The starting design is a 68-residue minibinder that lies across a sheet of strands on its target, the bacterial DNA polymerase III subunit beta. The structures and outcomes described here all come from computational prediction, not from measurement.

The target sequence, which may cover only one domain, is MGLIIESTENKKILITGTDIELQTLYGRVEFAARANGKTLEIALSTFASLEAFEAKASVITTSVPMGNLNVELEAGQAQDLDNSLMYMKAALEQEGYSVIIEE

The starting binder is QLIIDRLKYFASPRMAFAYLRYHLYGGSELTREKFEEIKRILEENGFDVSGLTYEEMADLRYVPNNDQ

Modelled complex:
Amino acid sequence: MGLIIESTENKKILITGTDIELQTLYGRVEFAARANGKTLEIALSTFASLEAFEAKASVITTSVPMGNLNVELEAGQAQDLDNSLMYMKAALEQEGYSVIIEE
Amino acid sequence: QLIIDRLKYFASPRMAFAYLRYHLYGGSELTREKFEEIKRILEENGFDVSGLTYEEMADLRYVPNNDQ
Repeated sequence: MGLIIESTENKKILITGTDIELQTLYGRVEFAARANGKTLEIALSTFASLEAFEAKASVITTSVPMGNLNVELEAGQAQDLDNSLMYMKAALEQEGYSVIIEE
Repeated sequence: QLIIDRLKYFASPRMAFAYLRYHLYGGSELTREKFEEIKRILEENGFDVSGLTYEEMADLRYVPNNDQ
């Protein structure tokens, strides 16, 4: 499961160091728990497409921010992939991208 | 082998560290020796480890997601 991250009129995706624009990126998340039991740290990795990821291509660096997201979980929230994808989608939408969670 | 090969899917040095700790040492305590060994492996694989500290990385536990 991953994210389809799409450029918008106001937020373009540029390959770092070039003028090449991408319409979409495929995102994957990894996550780790801090010892406090409340904080989930979520890392985004982006690939040129789902197909590139499936072909075992390396991460691609673009203008989409890849700093780690730290989330304070509410009681009863699971530290799992579904919630990690939901939080990352919301954070990227806040940056101006259009994001779809993909199966 | 397969553990190291998967490092190409990580952008974050912090998360790559947590991943290696999990797969190399499981639930064992992170000693300073293990911390330095994991940093060395990450450096050899192109990660910038200069911002990683023992205290922060001891506090962070990777959660495997088994998504294939």

The binder touches the target through two stretches. In the first, Lys8 and Tyr9 end helix 1 against the target's Phe47, Phe53 and the loop from Lys56 to Val59, while Arg14 and Met15 of helix 2 rest on the sheet. In the second, binder residues 59 to 63 run alongside the target's Phe31 to Ala35, pairing backbone to backbone, and a tail reaches toward the target's Met1 and Leu81.

What does D59K do in the binder's helix 4? The mutant is a poorer predicted binder. Asp59 makes two hydrogen bonds to the backbone of the target's Ala35, one through its own backbone and one through its side chain. Lysine merely rests against Ala35. The pose shifts, and the binder's Lys8 loses its hold on the target's Lys56 and Val59.

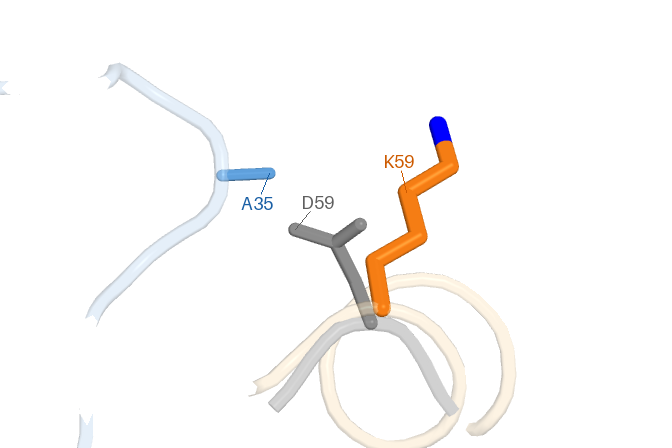
D59K beside target Ala35, with the old binder laid onto the new pose; old side chains are gray, new ones orange and target residues blue. Throughout, dashed lines are the polar contacts of just the one model drawn; a bond that most other predictions lack is treated as absent in the text.

How does R61V fare in the binder's strand? It is expected to hurt. Valine keeps the backbone pairing with the target's Ala33, while in the binder's tail Asn65 gains a hydrogen bond to the target's Glu30 and Asp67 leaves Leu81. These small differences do not clearly explain the result.

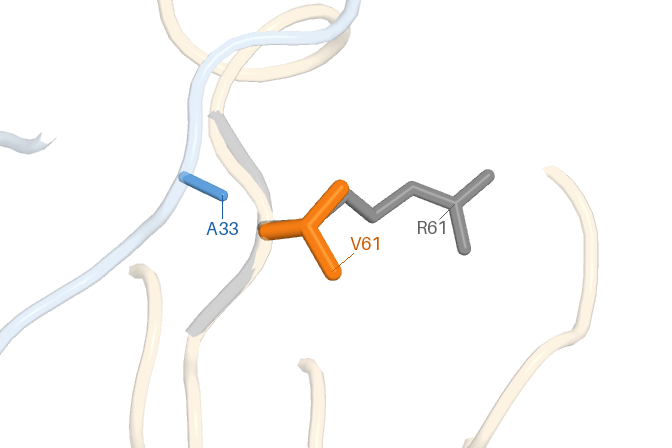
R61V and target Ala33.

What about a hydrophobic residue in helix 4, with D59L? Predicted affinity decreases sharply. No reliable complex emerges, so there are no new contacts to read. Leucine is close to aspartate in shape but cannot accept a side-chain hydrogen bond, which may matter beside the target's Ala35.

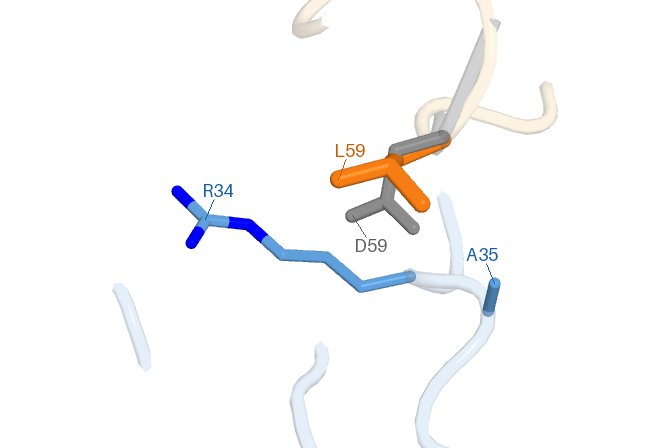
D59L laid onto the earlier pose, near target Arg34 and Ala35.

What happens with A11L, in the loop after the binder's first helix? It is predicted to impair binding severely. Ala11 touches the target's Met66 and makes a backbone hydrogen bond to Ser45. Leucine sits against Met66 and Gly67, and its backbone bonds to Asn68 instead. The binder's Lys8 also comes away, suggesting that the larger hydrophobic group displaces this stretch.

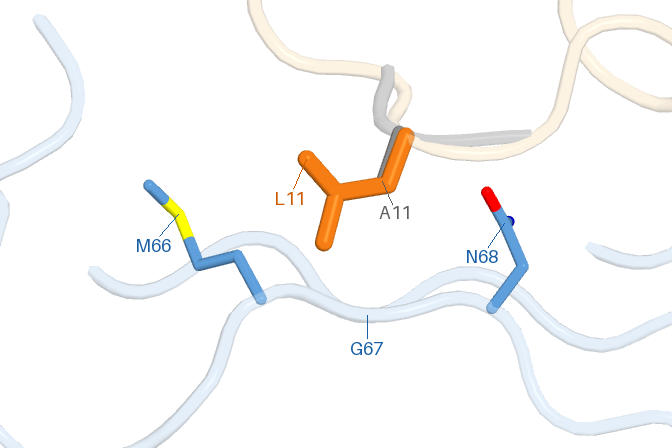
A11L with target Met66, Gly67 and Asn68, the old binder laid onto the new pose.

How does N65R play out in the binder's tail? Predicted affinity increases, and this mutant becomes the running best. Asn65 only leans on the target's Phe31. Arginine hydrogen-bonds to the backbones of the target's Met1 and Val29 and lies against Glu30 and Leu81. That reach apparently outweighs both the nearby positive charge of the target's Arg28 and the loss of its salt bridge with the binder's Asp67.

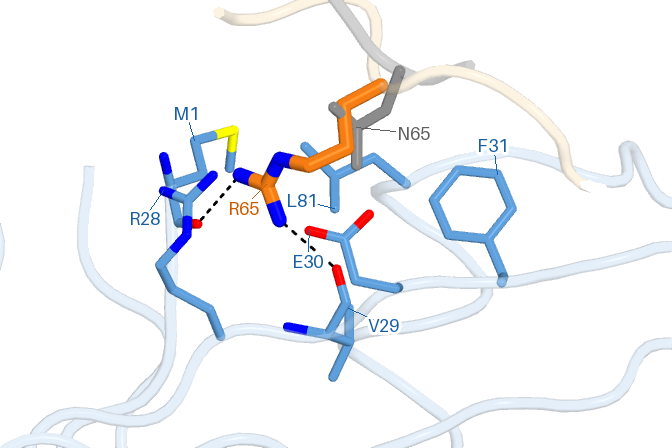
N65R among target Met1, Arg28, Val29, Glu30, Phe31 and Leu81.

With Arg65 in place, what is the effect of Y9P in helix 1? It is predicted to be strongly deleterious. Tyr9 nestles against the target's Phe47, Phe53 and Lys56, and its backbone bonds to Ser45. Proline touches only Val59, and the neighbouring binder Lys8 loses its contacts too. Both the missing aromatic ring and proline's constraint on the backbone could contribute.

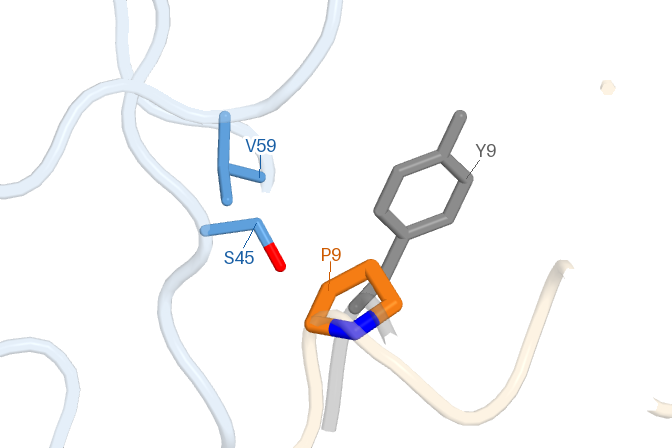
Y9P with target Ser45 and Val59, the old binder laid onto the new pose.

What does A11N bring to the binder's loop? The mutant is a better predicted binder and takes over as the running best. Alanine's backbone bond to the target's Ser45 gives way to hydrogen bonds from asparagine to the backbones of Thr46 and Ile60, plus contact with Val59 and Met66. An amide can satisfy these backbone groups, which may be why it suits a site where leucine does not.

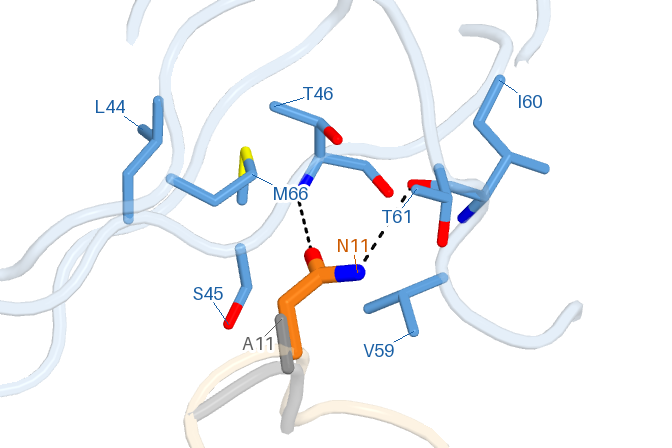
A11N near target Ser45, Thr46, Val59, Ile60 and Met66.

How does the pair K8L/N11T compare with this design, which carries Arg65 and Asn11? It is expected to hurt badly. Lys8 bonds to the backbones of the target's Lys56 and Val59 and lies along Lys56 and Ser58, whereas leucine just grazes Val59. Threonine keeps Met66 but neither of the hydrogen bonds made by Asn11. Two sets of polar contacts vanish together, so the blame cannot be divided.

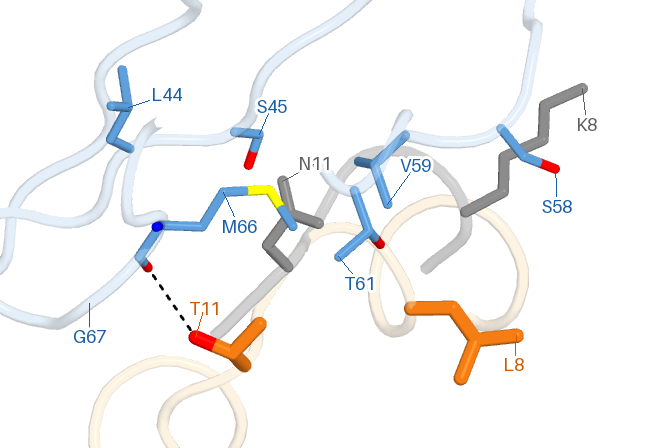
K8L/N11T near target Ser45, Ser58, Val59 and Met66.

What comes of D59V in helix 4? Predicted affinity decreases steeply. The backbone bond between Asp59 and the target's Ala35 disappears, and valine hardly reaches that residue. The binder moves, with its Arg6 engaging the target's Glu30 and Ser45 while its Lys8 leaves Lys56 and Ser58. Aspartate may help hold the local backbone in a shape that can pair.

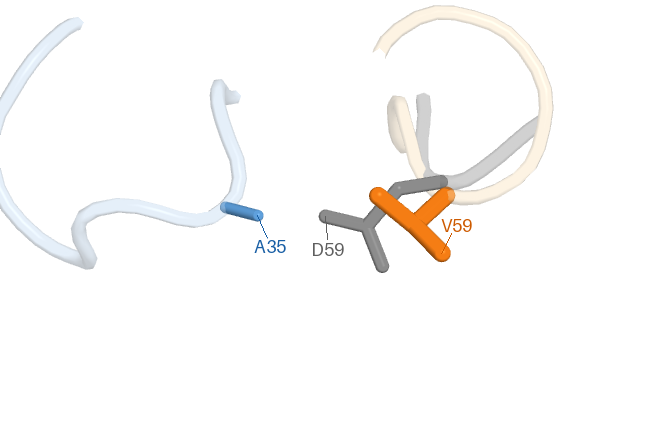
D59V and target Ala35, the old binder laid onto the new pose.

What about Q1E/R14T, at the binder's N-terminus and in helix 2? This is a much poorer predicted binder. Gln1 has no consistent contact, and glutamate only brushes the target's Val59. Arg14 forms a salt bridge with the target's Glu41, despite sitting near the positive Arg34. Threonine hydrogen-bonds to Arg34 and touches Glu41, but the pose shifts. The lost salt bridge is the likelier cause, though this pair cannot establish that.

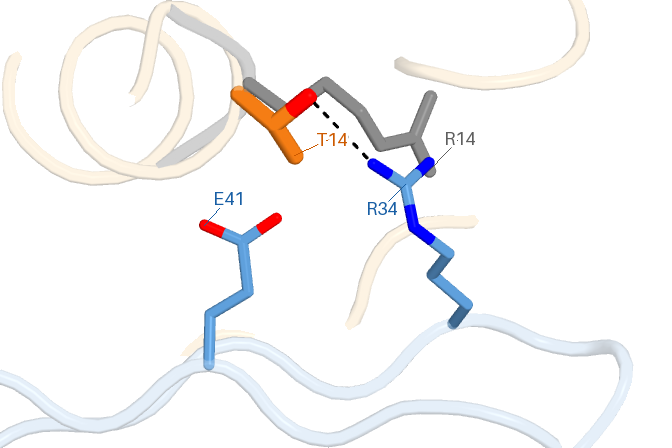
R14T with target Arg34 and Glu41, the old binder laid onto the new pose.

How does M15I/V63I fare, with one change in each contact stretch? It is predicted to impair binding greatly. Met15 spreads over the target's Glu30, Phe31, Ala32, Glu41 and Ala43, but isoleucine misses Phe31 and Ala32. At binder position 63, isoleucine keeps valine's contacts and adds the target's Ala33 and Gln79. The binder's Lys8 and Asn11 each lose a hydrogen bond, perhaps because a branched residue at 15 seats helix 2 differently.

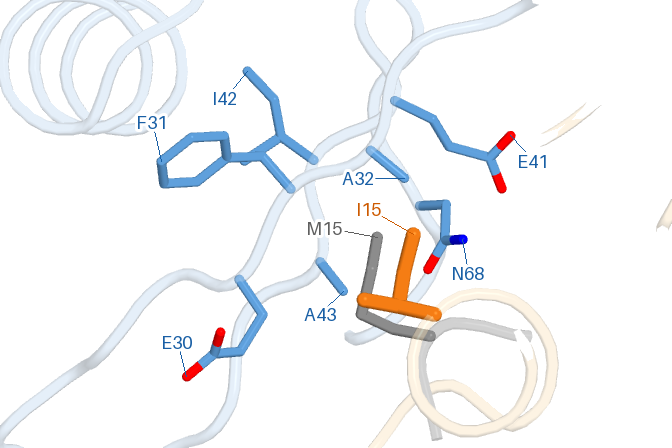
M15I over target Glu30, Phe31, Ala32, Glu41 and Ala43.

What does R14H do on its own? It is predicted to be highly deleterious. Histidine, shorter and mostly uncharged, makes no salt bridge and scarcely meets the target's Glu41 or Arg34. The pose shifts and the binder's Lys8 lets go of Lys56. As with threonine, pairing with Glu41 seems to matter more than relieving repulsion from Arg34.

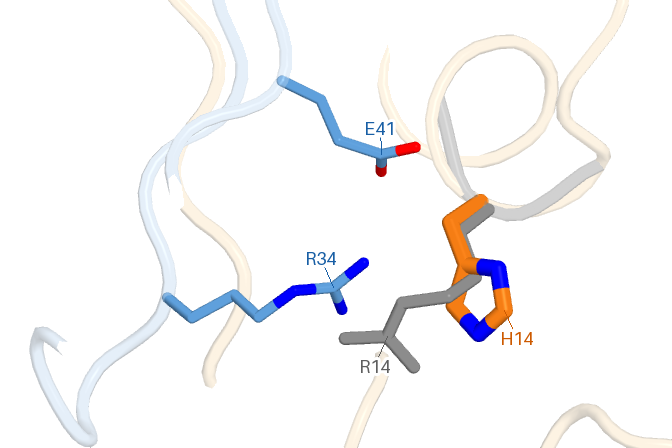
R14H with target Arg34 and Glu41, the old binder laid onto the new pose.

What is the effect of F10L, just after helix 1? Predicted affinity decreases markedly. Leucine touches the target's Glu30, as phenylalanine does, but its neighbours in the binder suffer. Lys8 stops resting on the target's Lys56, Tyr9 leaves Phe53, and Asn11 loses its bond to Ile60. The ring may brace this whole turn.

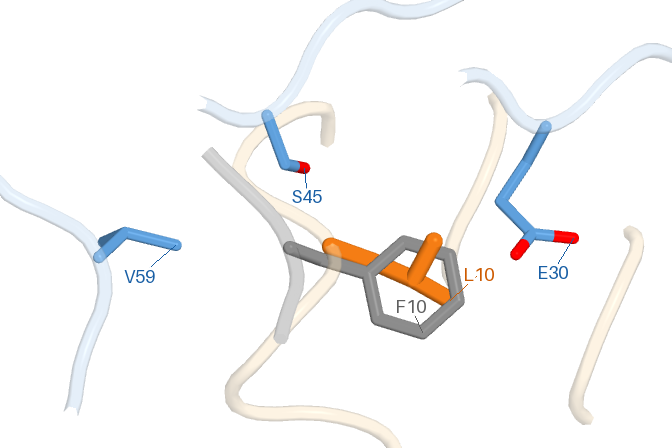
F10L near target Glu30, Ser45 and Val59.

And M15E, in helix 2? It is expected to hurt a great deal. The prediction finds no dependable placement for the binder. Methionine lies between the target's Glu30 and Glu41, so a glutamate would probably bury a negative charge between two others while giving up hydrophobic contact.

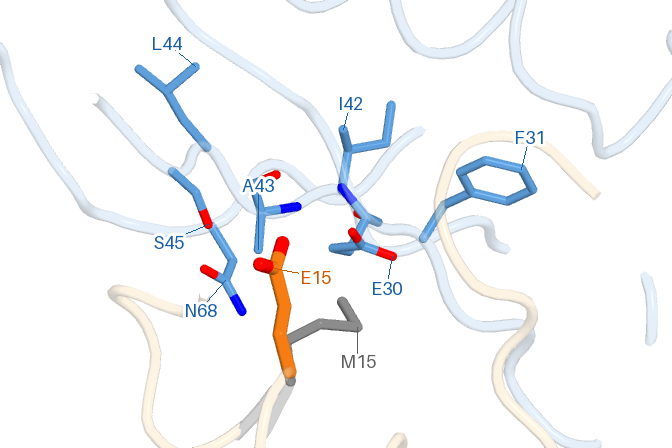
M15E laid onto the earlier pose, near target Glu30, Phe31 and Ala43.

What happens with L2S/V63I, toward opposite ends of the binder? It is predicted to improve binding, and both changes join the running best. Neither leucine nor serine at position 2 holds a steady contact. Ile63, like valine, pairs with the backbone of the target's Phe31 and lies against Phe31 and Ala32. The contacts do not explain the gain, and neither change can claim it alone. Still, Ile63 is evidently tolerated, which points to M15I as the trouble in the earlier pair.

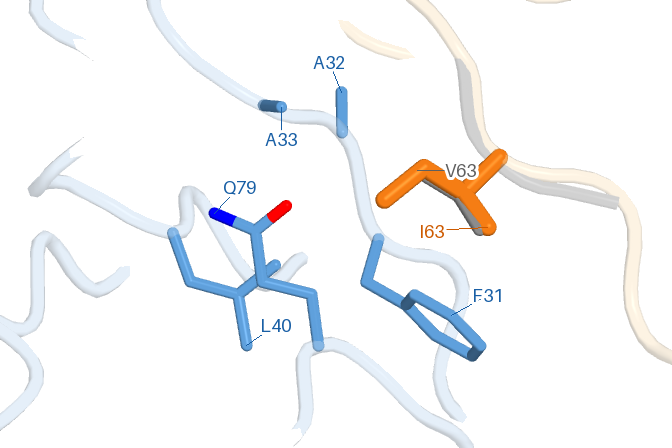
V63I near target Phe31, Ala32 and Ala33.

Built on that design, how does Q1E/R61W do? It is predicted to be neutral, and the running best stays unchanged. Glu1 makes only glancing contact with the target's Lys56, while tryptophan preserves the backbone pairing of Arg61 with Ala33. Position 61 seems not to need a positive charge, although the valine result shows that its side chain still matters. This result also supports R14T as the harmful half of Q1E/R14T.

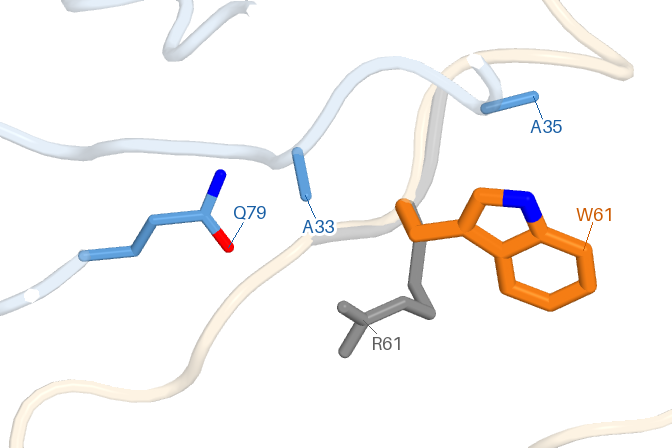
R61W near target Ala33, Ala35 and Gln79.

What does D59V do now that Ser2 and Ile63 are present? The mutant is again a far poorer predicted binder. Valine touches the target's Ala35 but lacks the backbone bond that Asp59 makes. Once more the pose shifts and the binder's Lys8 leaves the target's Lys56 and Ser58, so the effect is not peculiar to one background.

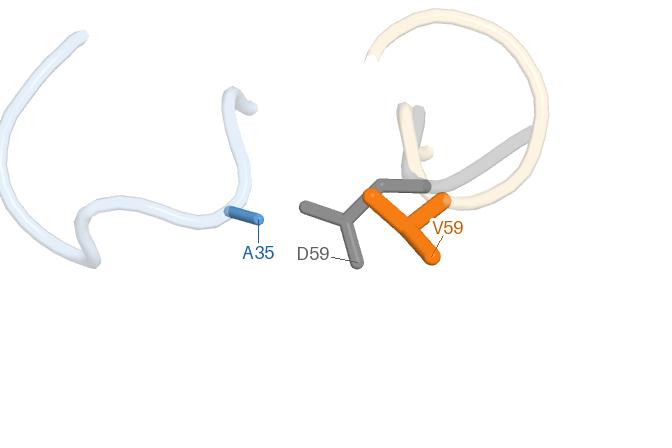
D59V beside target Ala35, the old binder laid onto the new pose.

How does K8G/I63H compare? It is predicted to impair binding heavily. Glycine keeps none of the contacts of Lys8, and histidine stays paired with the target's Phe31 but loses Ala32. The binder shifts, pulling its Tyr9 away from the target's Ser45, Phe47 and Phe53. Glycine may loosen the end of helix 1, but the two changes are not separated.

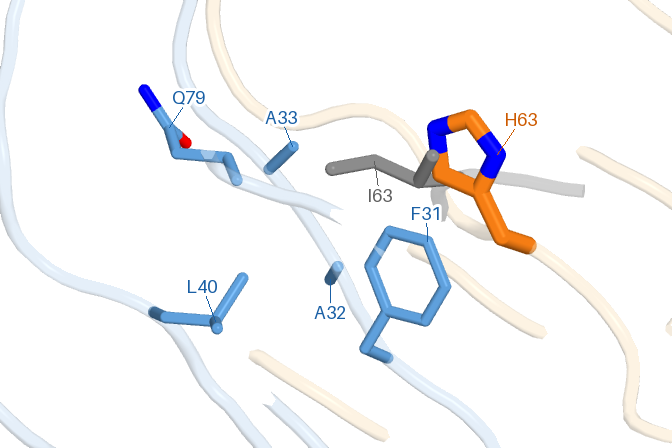
I63H near target Phe31, Ala32 and Ala33.

The best design overall carries L2S/A11N/V63I/N65R. It is a far better predicted binder than the start, with a confidently modelled interface.

Its sequence is QSIIDRLKYFNSPRMAFAYLRYHLYGGSELTREKFEEIKRILEENGFDVSGLTYEEMADLRYIPRNDQ

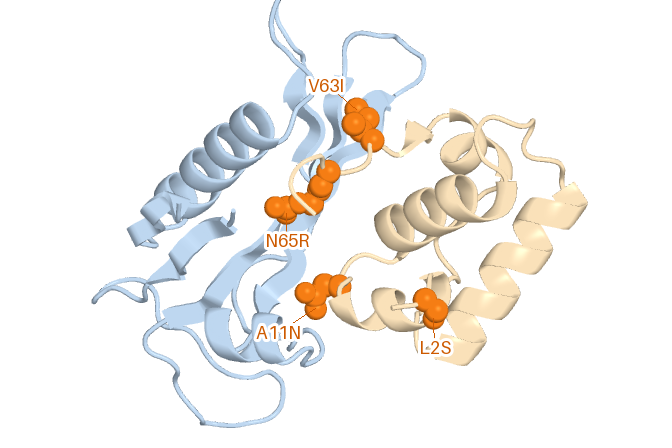
The final complex, with the target pale blue, the binder pale orange and the side chains that differ from the start as orange spheres.

For this target, the predictions favor a binder that satisfies exposed backbone. That means pairing binder positions 59, 61 and 63 with the target's Ala35, Ala33 and Phe31. Aspartate is preferred at 59, arginine or apparently tryptophan at 61, and valine or isoleucine at 63. An amide at 11 reaches the backbones of the target's Thr46 and Ile60, and a long arginine at 65 reaches those of Met1 and Val29.

The predictions also favor aromatic rings at binder positions 9 and 10, a long positive side chain at 14 for the target's Glu41, and a flexible hydrophobic methionine at 15. Lys8 looks worth keeping: it is never changed alone, but its grip on the target's Lys56 to Val59 loop weakens in many of the poorer mutants. The changes to avoid are lysine, leucine or valine at 59, valine at 61, proline at 9, leucine at 10 or 11, shorter residues at 14, and an acid or probably isoleucine at 15.